# Minibinder mutants against an Enterococcus peptidase

The target was a peptidase from Enterococcus.

Target sequence: MKQLFLSASFVDAKKQFTEYIKTVSQEKTVTFIPAASLVEEVTFYVDDALALFKELGFVIDILDLTVAAPEEIATTLQKNNFIYISGGNTFYLLDILKKSGAFALILQHIADGKIYVGESAGSVIAAESIDYIAEMDDKSKAPIASSYPGLNLVPFAIVPHYQAEYFAESAETILHKYQADYALIPLKNEQVMIVDGAHTEIR

Starting binder sequence: GDEERKELAEEIFERLKEEFEEEDPEYEELYEGVDADELREYFVRELRRSKMSVNFKSFFKFVLKQFRELKK

A model of the two together, with the target as the first chain:
């Protein structure tokens, strides 16, 4: 049964995450994947996410998908109970997940009951397709493709940072342009989408 | 740490300010009367507080407009 914690801003969801980890009764071990951020000049939100996991008592294995050998990827994912994927560029994230082989392994581990924690791009990637996020993320950070299938963990598509001032215009553009083609779920920085099997809840 | 974040944010500010001056047609309108040191301090604070991945050119322009509103 899949267990997903999908946020826009992970640190703004600290209260919800603190409550969530009490309910899942798992050892606090996380594979921390910052791949989405690796094409960004400033990644303060990734450092802040790391600090939050430390504050909550997690043992953290940072997994750099650009250099990790397949054996390291497999061993690290197997060892840890949580999988976290950071914010950043969702198109770059998709490309590196596929090239590294982590895409299939992450799906397998989620199906096996490991907990998935997404932030921004890490929440967007859970959708069937990520084409819609081009209004927020630069598509040129990855090779041009005819389609951009995501992890396909959920039948909906998160529109992150809803009503955050900087993103307000692009979020409204997504909602207007893609509402007929996607089950769009706008998510404010302080909100989370919790998935437990087929059950979903916004907190 | 915090000093490294500040230094990086300052470097980014200087680059973006130069690019805005050279490339953006709204430069003269938006930058008129702006205290450069105050804008830099404001930008650095806003970037360090950012919880999101942002496009730097549009973020700089957004922050500049926000700063001007605060000074009215």
């Amino acid at each position: 049964m899949k267990q997903l914690f999908l946020s826009a801003s992970f640190v703004d969801a600290k209260k919800q995450f603190t409550e969530y980890i009490k309910t899942v009764s798992q050892e606090k071990t996380v594979t921390f994947i910052p791949a989405a951020s690796l094409v960004e000049e400033v990644t303060f939100y990734v450092d802040d996410a790391l600090a939050l996991f430390k504050e909550l008592g997690f043992v953290i294995d940072i997994l750099d998908l650009t250099v990790a050998a397949p054996e390291e990827i497999a061993t690290t994912l197997q060892k840890n109970n949580f999988i976290y994927i950071s914010g950043g560029n969702t198109f770059y994230l998709l490309d590196i997940l596929k090239k590294s082989g982590a895409f299939a392994l992450i799906l397998q581990h989620i199906a096996d009951g490991k907990i998935y924690v997404g932030e921004s791009a890490g929440s967007v990637i859970a959708a069937e397709s990520i084409d819609y996020i081009a209004e927020m993320d630069d598509k040129s950070k990855a090779p041009i493709a005819s389609s951009y299938p995501g992890l396909n963990l959920v039948p909906f598509a998160i529109v992150p940072h809803y009503q955050a001032e900087y993103f307000a215009e692009s979020a409204e553009t997504i909602l207007h342009k893609y509402q007929a083609d996607y089950a769009l779920i706008p998510l404010k920085n302080e909100q989370v989408m919790i998935v437990d099997g087929a059950h979903t809840e916004i907190r | 740490g915090d000093e490294e974040r500040k230094e990086l944010a300052e470097e980014i500010f200087e680059r973006l300010k130069e690019e805005f001056e050279e490339e953006d047609p709204e430069y003269e309108e938006l930058y008129e009367g702006v205290d450069a040191d105050e804008l830099r301090e404001y930008f650095v604070r806003e970037l360090r507080r950012s919880k999101m991945s942002v496009n730097f050119k549009s973020f700089f322009k957004f922050v500049l407009k926000q700063f001007r509103e605060l000074k009215k």

All structures and binding outcomes described here were computed predictions, not laboratory measurements.

## The binder's loop and flanking helices

The first mutant combined Met52→His and Asn55→Leu in the binder's loop. Met52 had rested against target His161, Ala164 and Phe167, and Asn55 had made a backbone hydrogen bond to target Tyr166. With both replacements in place, the binder was predicted to underperform the starting design, which remained the incumbent. No reliable pose emerged. A polar ring may have fitted less well than flexible methionine, but the replacements could not be judged separately.

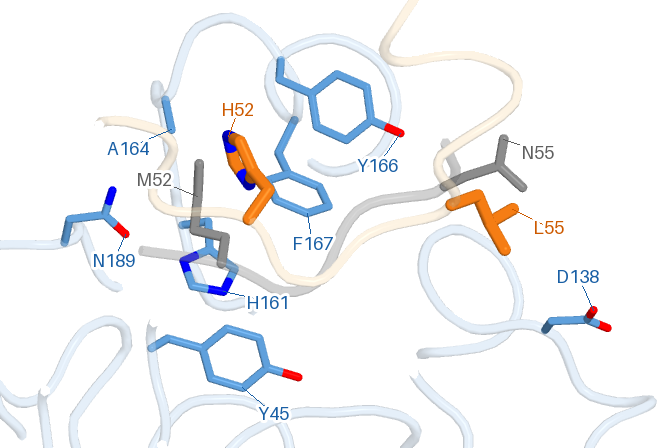
Met52→His and Asn55→Leu laid onto the earlier pose, with old side chains gray, new ones orange, and target residues including His161, Tyr166 and Phe167 blue. Here and below, any dashes link polar atoms that lie close in one sampled model; only those that persist from model to model count as bonds in the text.

Phe62→Asp changed a helix 4 residue that had lain against target Glu165 and Tyr166. Next to the incumbent, this mutant was predicted to bind worse. It could not be placed with confidence. Aspartate removed an aromatic surface and probably brought a negative charge close to Glu165.

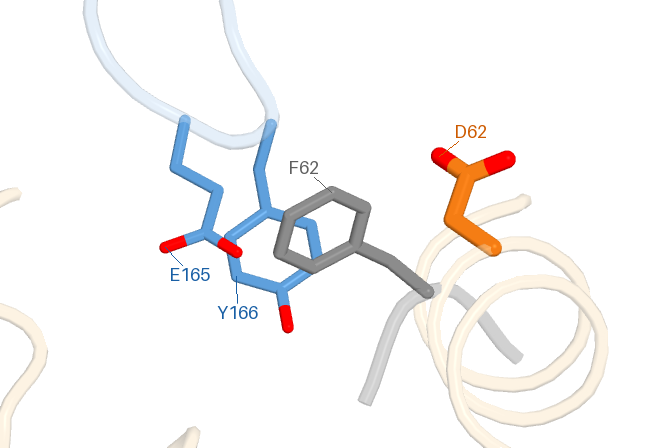
Phe62→Asp beside target Glu165 and Tyr166.

Ile12→Leu in helix 1 came with Phe59→Tyr in helix 4. Ile12 had only grazed target Val42, while Phe59 had leaned on target Tyr166. The predicted binding outlook was positive, and both replacements entered the incumbent. Leu12 settled against Val42 and Tyr59 kept the Tyr166 contact. Binder Lys51 also reached target Val11, and binder Val54 reached target Phe167. Closer packing may have explained the gain, though neither replacement could take sole credit.

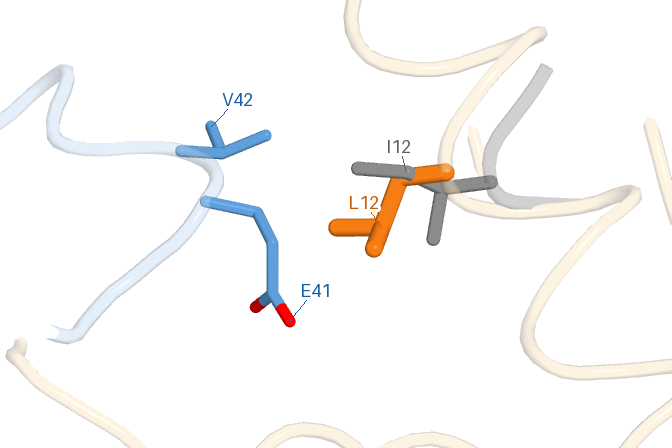
Ile12→Leu beside target Glu41 and Val42.

Arg5→Val replaced a helix 1 residue that had touched target Phe44 and formed a salt bridge with target Asp48. Modelled binding surpassed that of the incumbent, and Val5 was carried forward. Valine kept the Phe44 contact without the salt bridge, while binder Ala9 gained target Val42 and binder Phe56 gained target Glu40. A small shift in how the binder sat may have compensated for the lost charge pair.

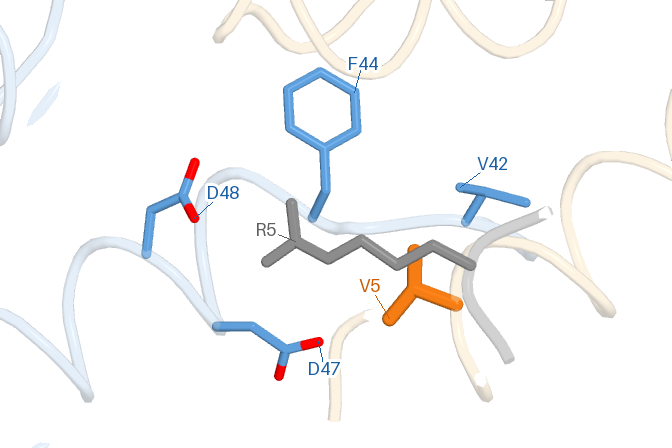
Arg5→Val with target Val42, Phe44, Asp47 and Asp48.

Leu8→Met in helix 1 was paired with Phe62→Met in helix 4. Leu8 had brushed target Glu41 and Val42, and Phe62 had covered target Glu165 and Tyr166. Predicted binding after these replacements was greatly reduced relative to the incumbent. No dependable pose was found. As with Asp62, loss of the ring was a plausible cause, although Met8 could have contributed.

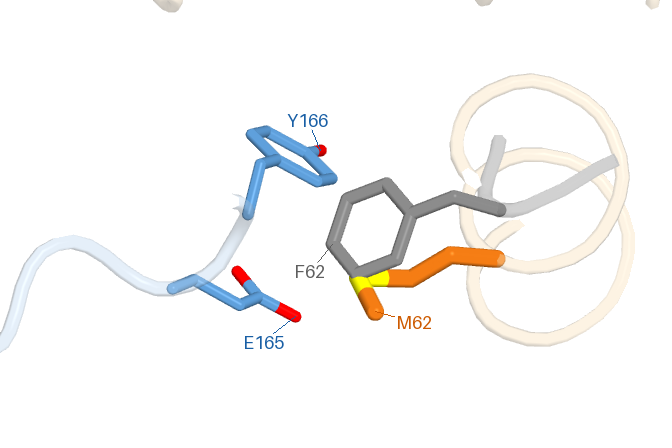
Phe62→Met beside target Glu165 and Tyr166.

## The loop between helices 3 and 4

Lys51→Glu and Val54→Ala both altered the loop. Lys51 had touched target Val11 and formed a salt bridge with target Asp12; Val54 had contacted target Tyr166 and Phe167. Against the incumbent, the pair was predicted to make a far poorer binder. Its placement was uncertain. Charge reversal near Asp12 and a smaller nonpolar side chain beside the aromatic rings were both possible causes.

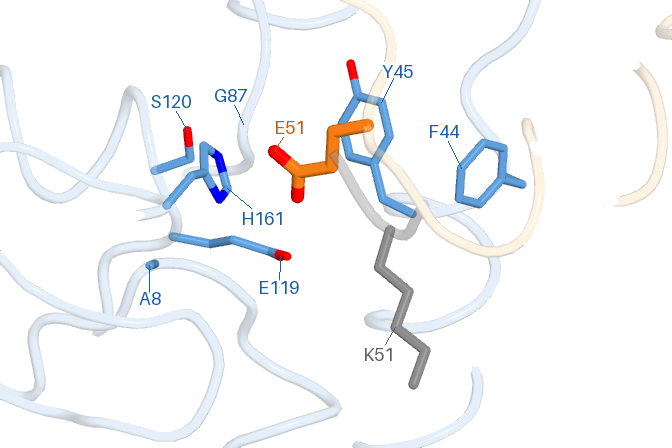
Lys51→Glu laid onto the earlier pose, with target residues including Phe44, Tyr45, Glu119 and His161.

Lys51→His and Met52→Phe changed the lysine beside target Val11 and Asp12 and the methionine against target His161, Ala164 and Phe167. With these in place, the binder was expected to underperform the incumbent. His51 kept Val11 and hydrogen-bonded to target Asp48, but the Asp12 salt bridge was gone. Phe52 kept His161 and Phe167 and exchanged Ala164 for target Asn189. The new contacts apparently did not repay those lost.

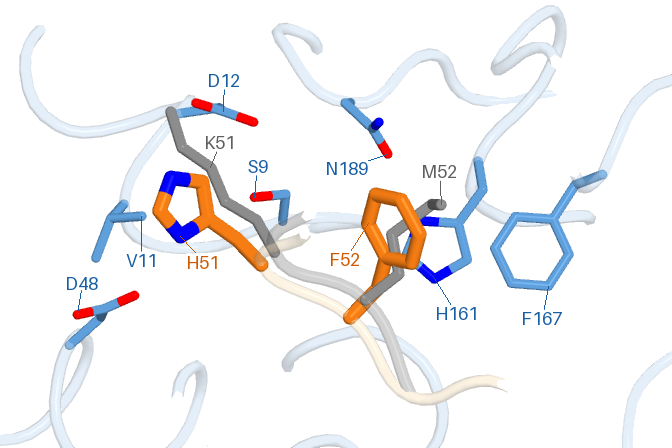
Lys51→His and Met52→Phe with target residues including Val11, Asp12, Asp48, His161 and Phe167.

Met52→Arg was made alone, at the same site against target His161, Ala164 and Phe167. Compared with the incumbent, the mutant bound worse in the prediction. Arg52 lost Ala164, kept the other partners, and added a contact with target Met136, a hydrogen bond to the backbone of target Gly88 and a salt bridge with target Asp137. Binder Lys51 and Ser53 gained target Ser9 and Glu40, respectively, but binder Leu47, Ser53 and Phe56 lost target Phe44, Tyr45 and Glu40. Accommodating the long, charged side chain seemed to disturb the surrounding fit.

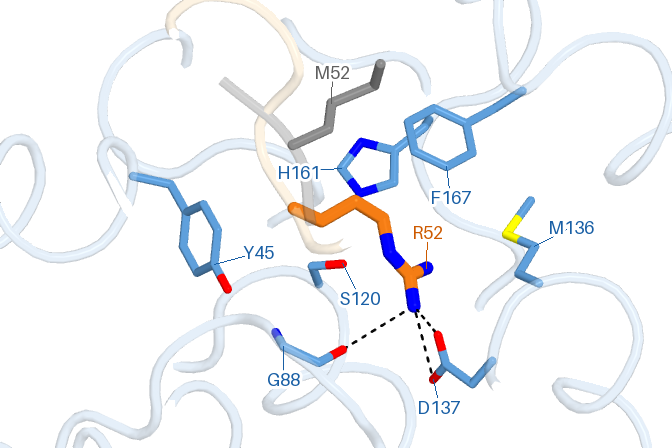
Met52→Arg with target residues including Gly88, Met136, Asp137, His161 and Phe167.

## Around target Val42 and Phe44

Leu12→Pro replaced a helix 1 residue that had rested on target Val42. The computed binding outlook was strongly negative against the incumbent. No trustworthy pose resulted. Proline lacks the backbone hydrogen that a helix uses for hydrogen bonding, so it probably distorted helix 1 as well as removing the leucine contact.

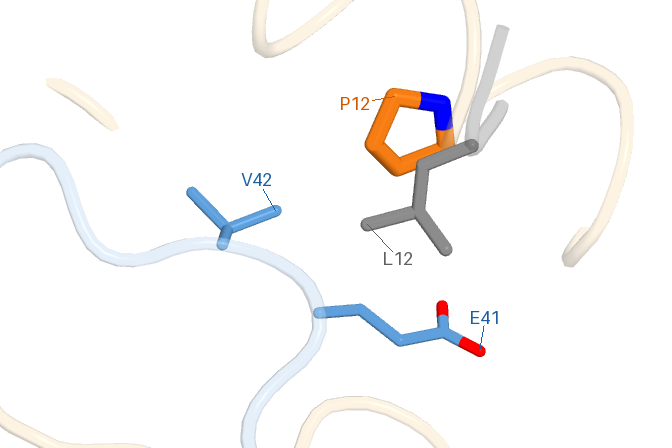
Leu12→Pro beside target Glu41 and Val42.

Ser50→Leu changed a loop residue that had made no consistent contact with the target. Predicted binding trailed far behind that of the incumbent. The mutant could not be positioned reliably, and the contacts offered no explanation. The loop may have needed a small or polar residue here to hold its shape.

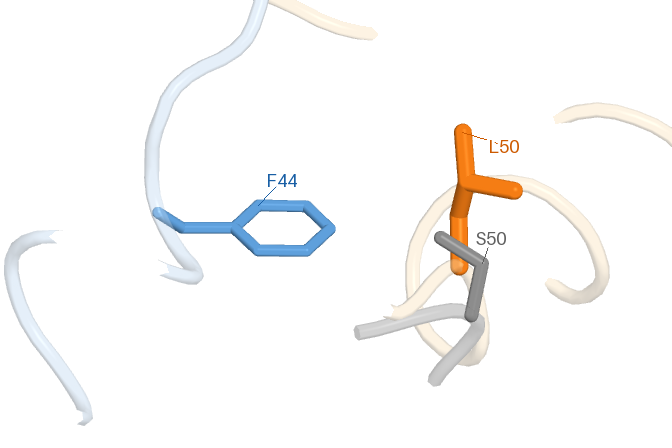
Ser50→Leu with target Phe44.

Met52→Leu came with Phe56→Leu in helix 4. Met52 had touched target His161, Ala164 and Phe167, and Phe56 had spanned target Glu40, Glu41 and Val42. After these replacements, modelled binding fell below the incumbent's. Leu52 missed Ala164, Leu56 missed Glu40, and binder Ala9 and Leu12 no longer packed against Val42. Thinner packing across both patches was a possible reason.

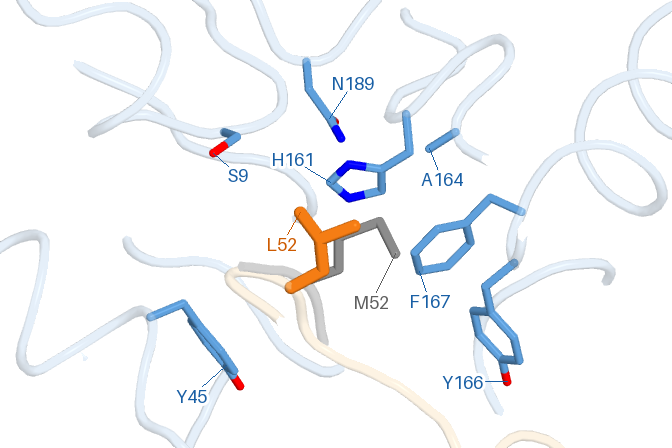
Met52→Leu with target residues including His161, Ala164 and Phe167.

Val5→Ile in helix 1 was combined with Ser58→Asp in helix 4. Val5 had touched target Phe44, and Ser58 had hydrogen-bonded to target Tyr166. Against the incumbent, the pair was predicted to give a better binder, and both were kept. Ile5 reached target Asp47 as well as Phe44, while Asp58 lay against Tyr166 without the hydrogen bond. Added packing at either position might have supplied the gain.

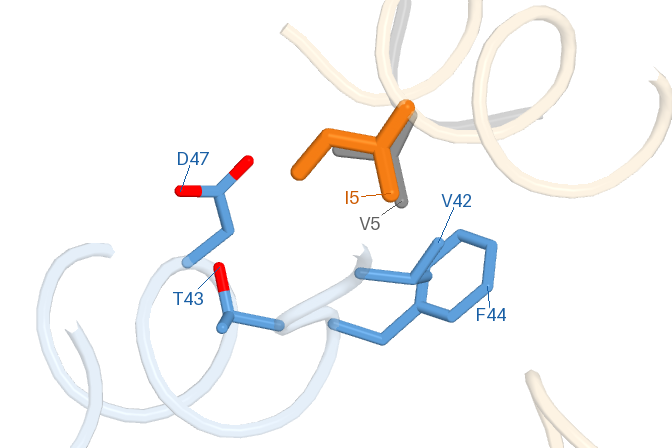
Val5→Ile with target Val42, Thr43, Phe44 and Asp47.

Ile5→Arg was paired with Phe56→Leu. Ile5 had contacted target Phe44 and Asp47, and Phe56 had lain across target Glu40, Glu41 and Val42. With both in place, the binder was predicted to outperform the incumbent and succeeded it. Arg5 kept Phe44 and restored the salt bridge to target Asp48; Leu56 kept Glu41 and Val42. Binder Leu8 gained packing against Phe44 and binder Lys51 against target Asp12, while binder Ala9 lost Val42 and Phe44 and binder Leu12 eased off Val42. Arg5 had earlier been bettered by valine, and Leu56 had appeared in a losing pair, so their value probably depended on the surrounding sequence.

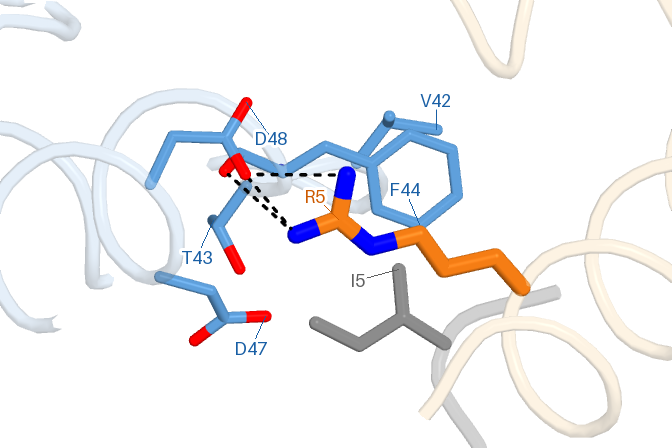
Ile5→Arg with target residues including Phe44, Asp47 and Asp48.

## Around target Tyr166

Leu12→Ile accompanied Val54→Phe in the loop. Leu12 by then only skimmed target Glu41 and Val42, and Val54 rested on target Tyr166. Next to the incumbent, this mutant was expected to bind worse. Ile12 made the same faint contacts and Phe54 still touched Tyr166, so the contacts did not explain the decline.

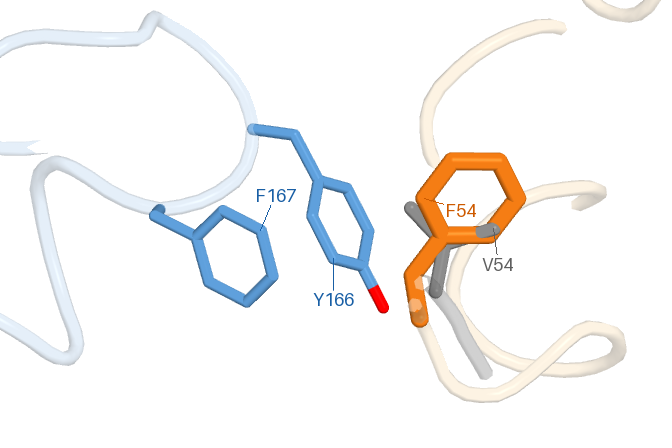
Val54→Phe beside target Tyr166 and Phe167.

Tyr59→Phe and Phe62→Tyr moved a hydroxyl group along helix 4. Both old residues had touched target Tyr166, and Phe62 had also touched target Glu165. The predicted binding outlook was negative relative to the incumbent. Those contacts persisted and Tyr62 added a hydrogen bond to Glu165, leaving no evident cause. Stripping water from the new hydroxyl, or losing the old one, might have carried a cost.

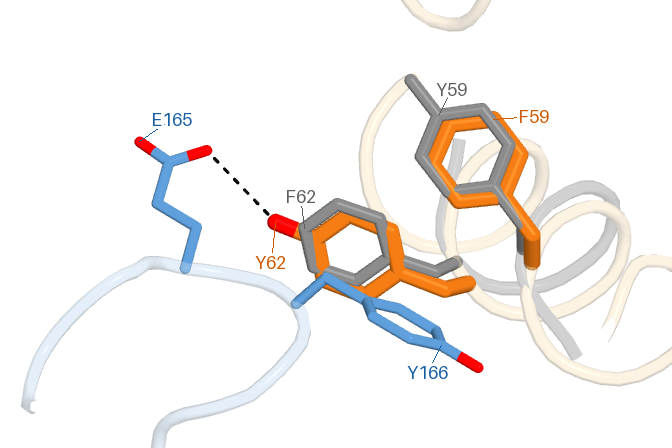
Tyr59→Phe and Phe62→Tyr beside target Glu165 and Tyr166.

Met52→Phe and Val54→Ile enlarged nonpolar residues of the loop. Met52 had contacted target His161, Ala164 and Phe167, and Val54 had contacted target Tyr166. Computed binding resembled that of the incumbent, which was retained. Phe52 touched His161, Tyr166 and Phe167, and Ile54 stayed on Tyr166. Binder Leu56 lost target Val42 and binder Asp58 lost Tyr166, so gains and losses may have cancelled.

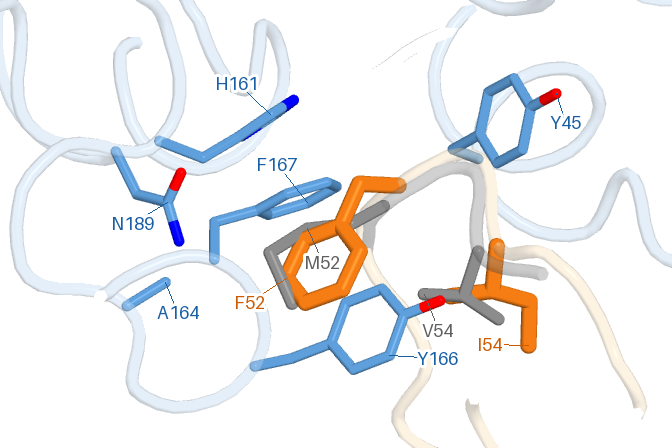
Met52→Phe and Val54→Ile with target residues including His161, Ala164, Tyr166 and Phe167.

## Around target Glu40 and Tyr45

Met52→Thr and Ser53→Val put branched side chains into the loop. Met52 had lain against target His161, Ala164 and Phe167; Ser53 had hydrogen-bonded to target Glu40 and touched target Tyr45 and Gly88. Predicted binding after the pair was reduced from the incumbent's. Thr52 lost Ala164, and Val53 only brushed target Glu40, Val42 and Tyr45. Binder Val54 traded its packing on target Tyr166 for a backbone hydrogen bond, binder Asp58 lost Tyr166, and binder Asn55 hydrogen-bonded to the backbone of target Met136. Without the serine hydroxyl and methionine's reach, the loop seemed to sit less favorably.

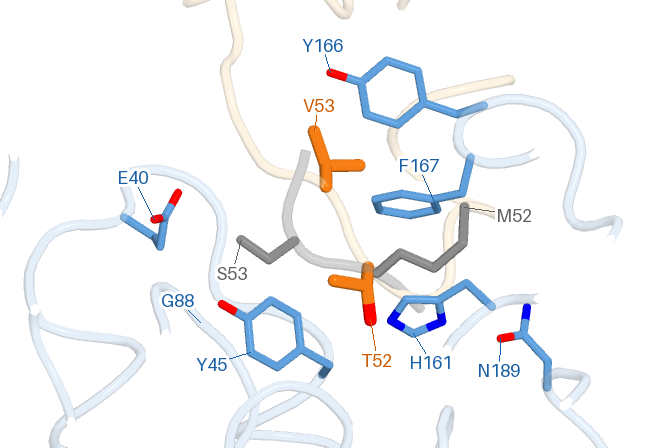
Met52→Thr and Ser53→Val with target residues including Glu40, Tyr45, Gly88, His161 and Phe167.

Ser53→Lys and Leu56→Arg introduced positive charges. Ser53 had engaged target Glu40, Tyr45 and Gly88, and Leu56 had touched target Glu41 and Val42. Against the incumbent, the pair was predicted to leave a much poorer binder. Lys53 lost the Glu40 hydrogen bond but touched Tyr45, Gly88 and target Phe167, hydrogen-bonded to the Gly88 backbone and formed a salt bridge with target Asp137. Arg56 found no stable partner, and binder Lys51 lost its packing against target Asp12. As with Arg52, reaching Asp137 apparently failed to offset losses elsewhere.

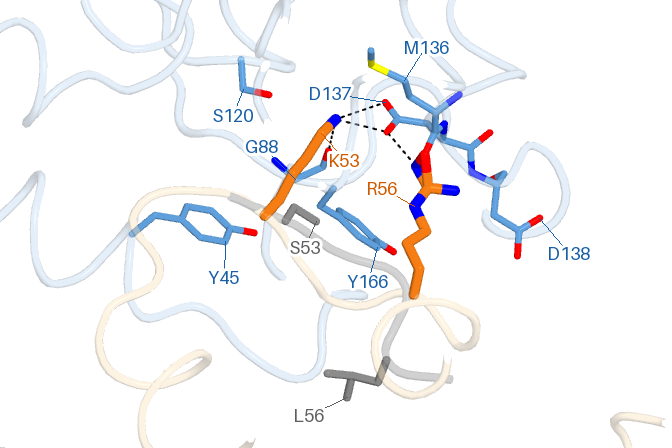
Ser53→Lys and Leu56→Arg with target residues including Tyr45, Gly88 and Asp137.

## The whole interface

The best design was the incumbent established by Ile5→Arg with Phe56→Leu. It had a confidently modelled interface and was predicted to bind far better than the start. It carried Ile12→Leu, Phe56→Leu, Ser58→Asp and Phe59→Tyr, with position 5 back at arginine.

Final binder sequence: GDEERKELAEELFERLKEEFEEEDPEYEELYEGVDADELREYFVRELRRSKMSVNLKDYFKFVLKQFRELKK

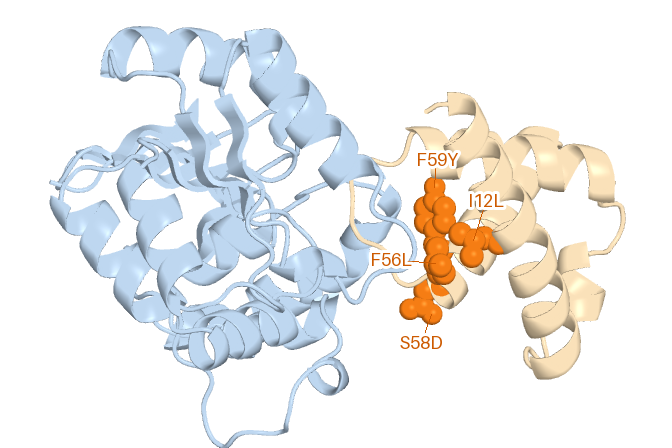
The final complex, with the target pale blue, the binder pale orange and side chains that differ from the start as orange spheres.

The predictions favored a binder loop with positively charged Lys51 against target Asp12, nonpolar Met52 against target His161, Ala164 and Phe167, and small, polar Ser53 hydrogen-bonded to target Glu40. Phe52 was tolerated alongside Ile54. Around target Tyr166, the favored binder offered compact Val54, a backbone hydrogen bond from Asn55, Asp58, and aromatic Tyr59 and Phe62, with Gln66 bonding to target Glu165.

At target Val42 and Phe44, the predictions favored nonpolar packing from binder Leu8, Leu47 and Leu56, bordered by salt bridges from binder Arg15 to target Glu41 and binder Arg5 to target Asp48. Binder position 5 also accepted valine or isoleucine, each preserving the Phe44 contact.

Single replacements argued against proline at binder position 12, leucine at 50, arginine at 52 and aspartate at 62. Paired replacements suggested, less directly, avoiding loss of the positive charge at 51, larger residues at 53 and arginine at 56. The predictions did not reliably reward an extra hydrogen bond or salt bridge, particularly when the loop's existing contacts were disturbed.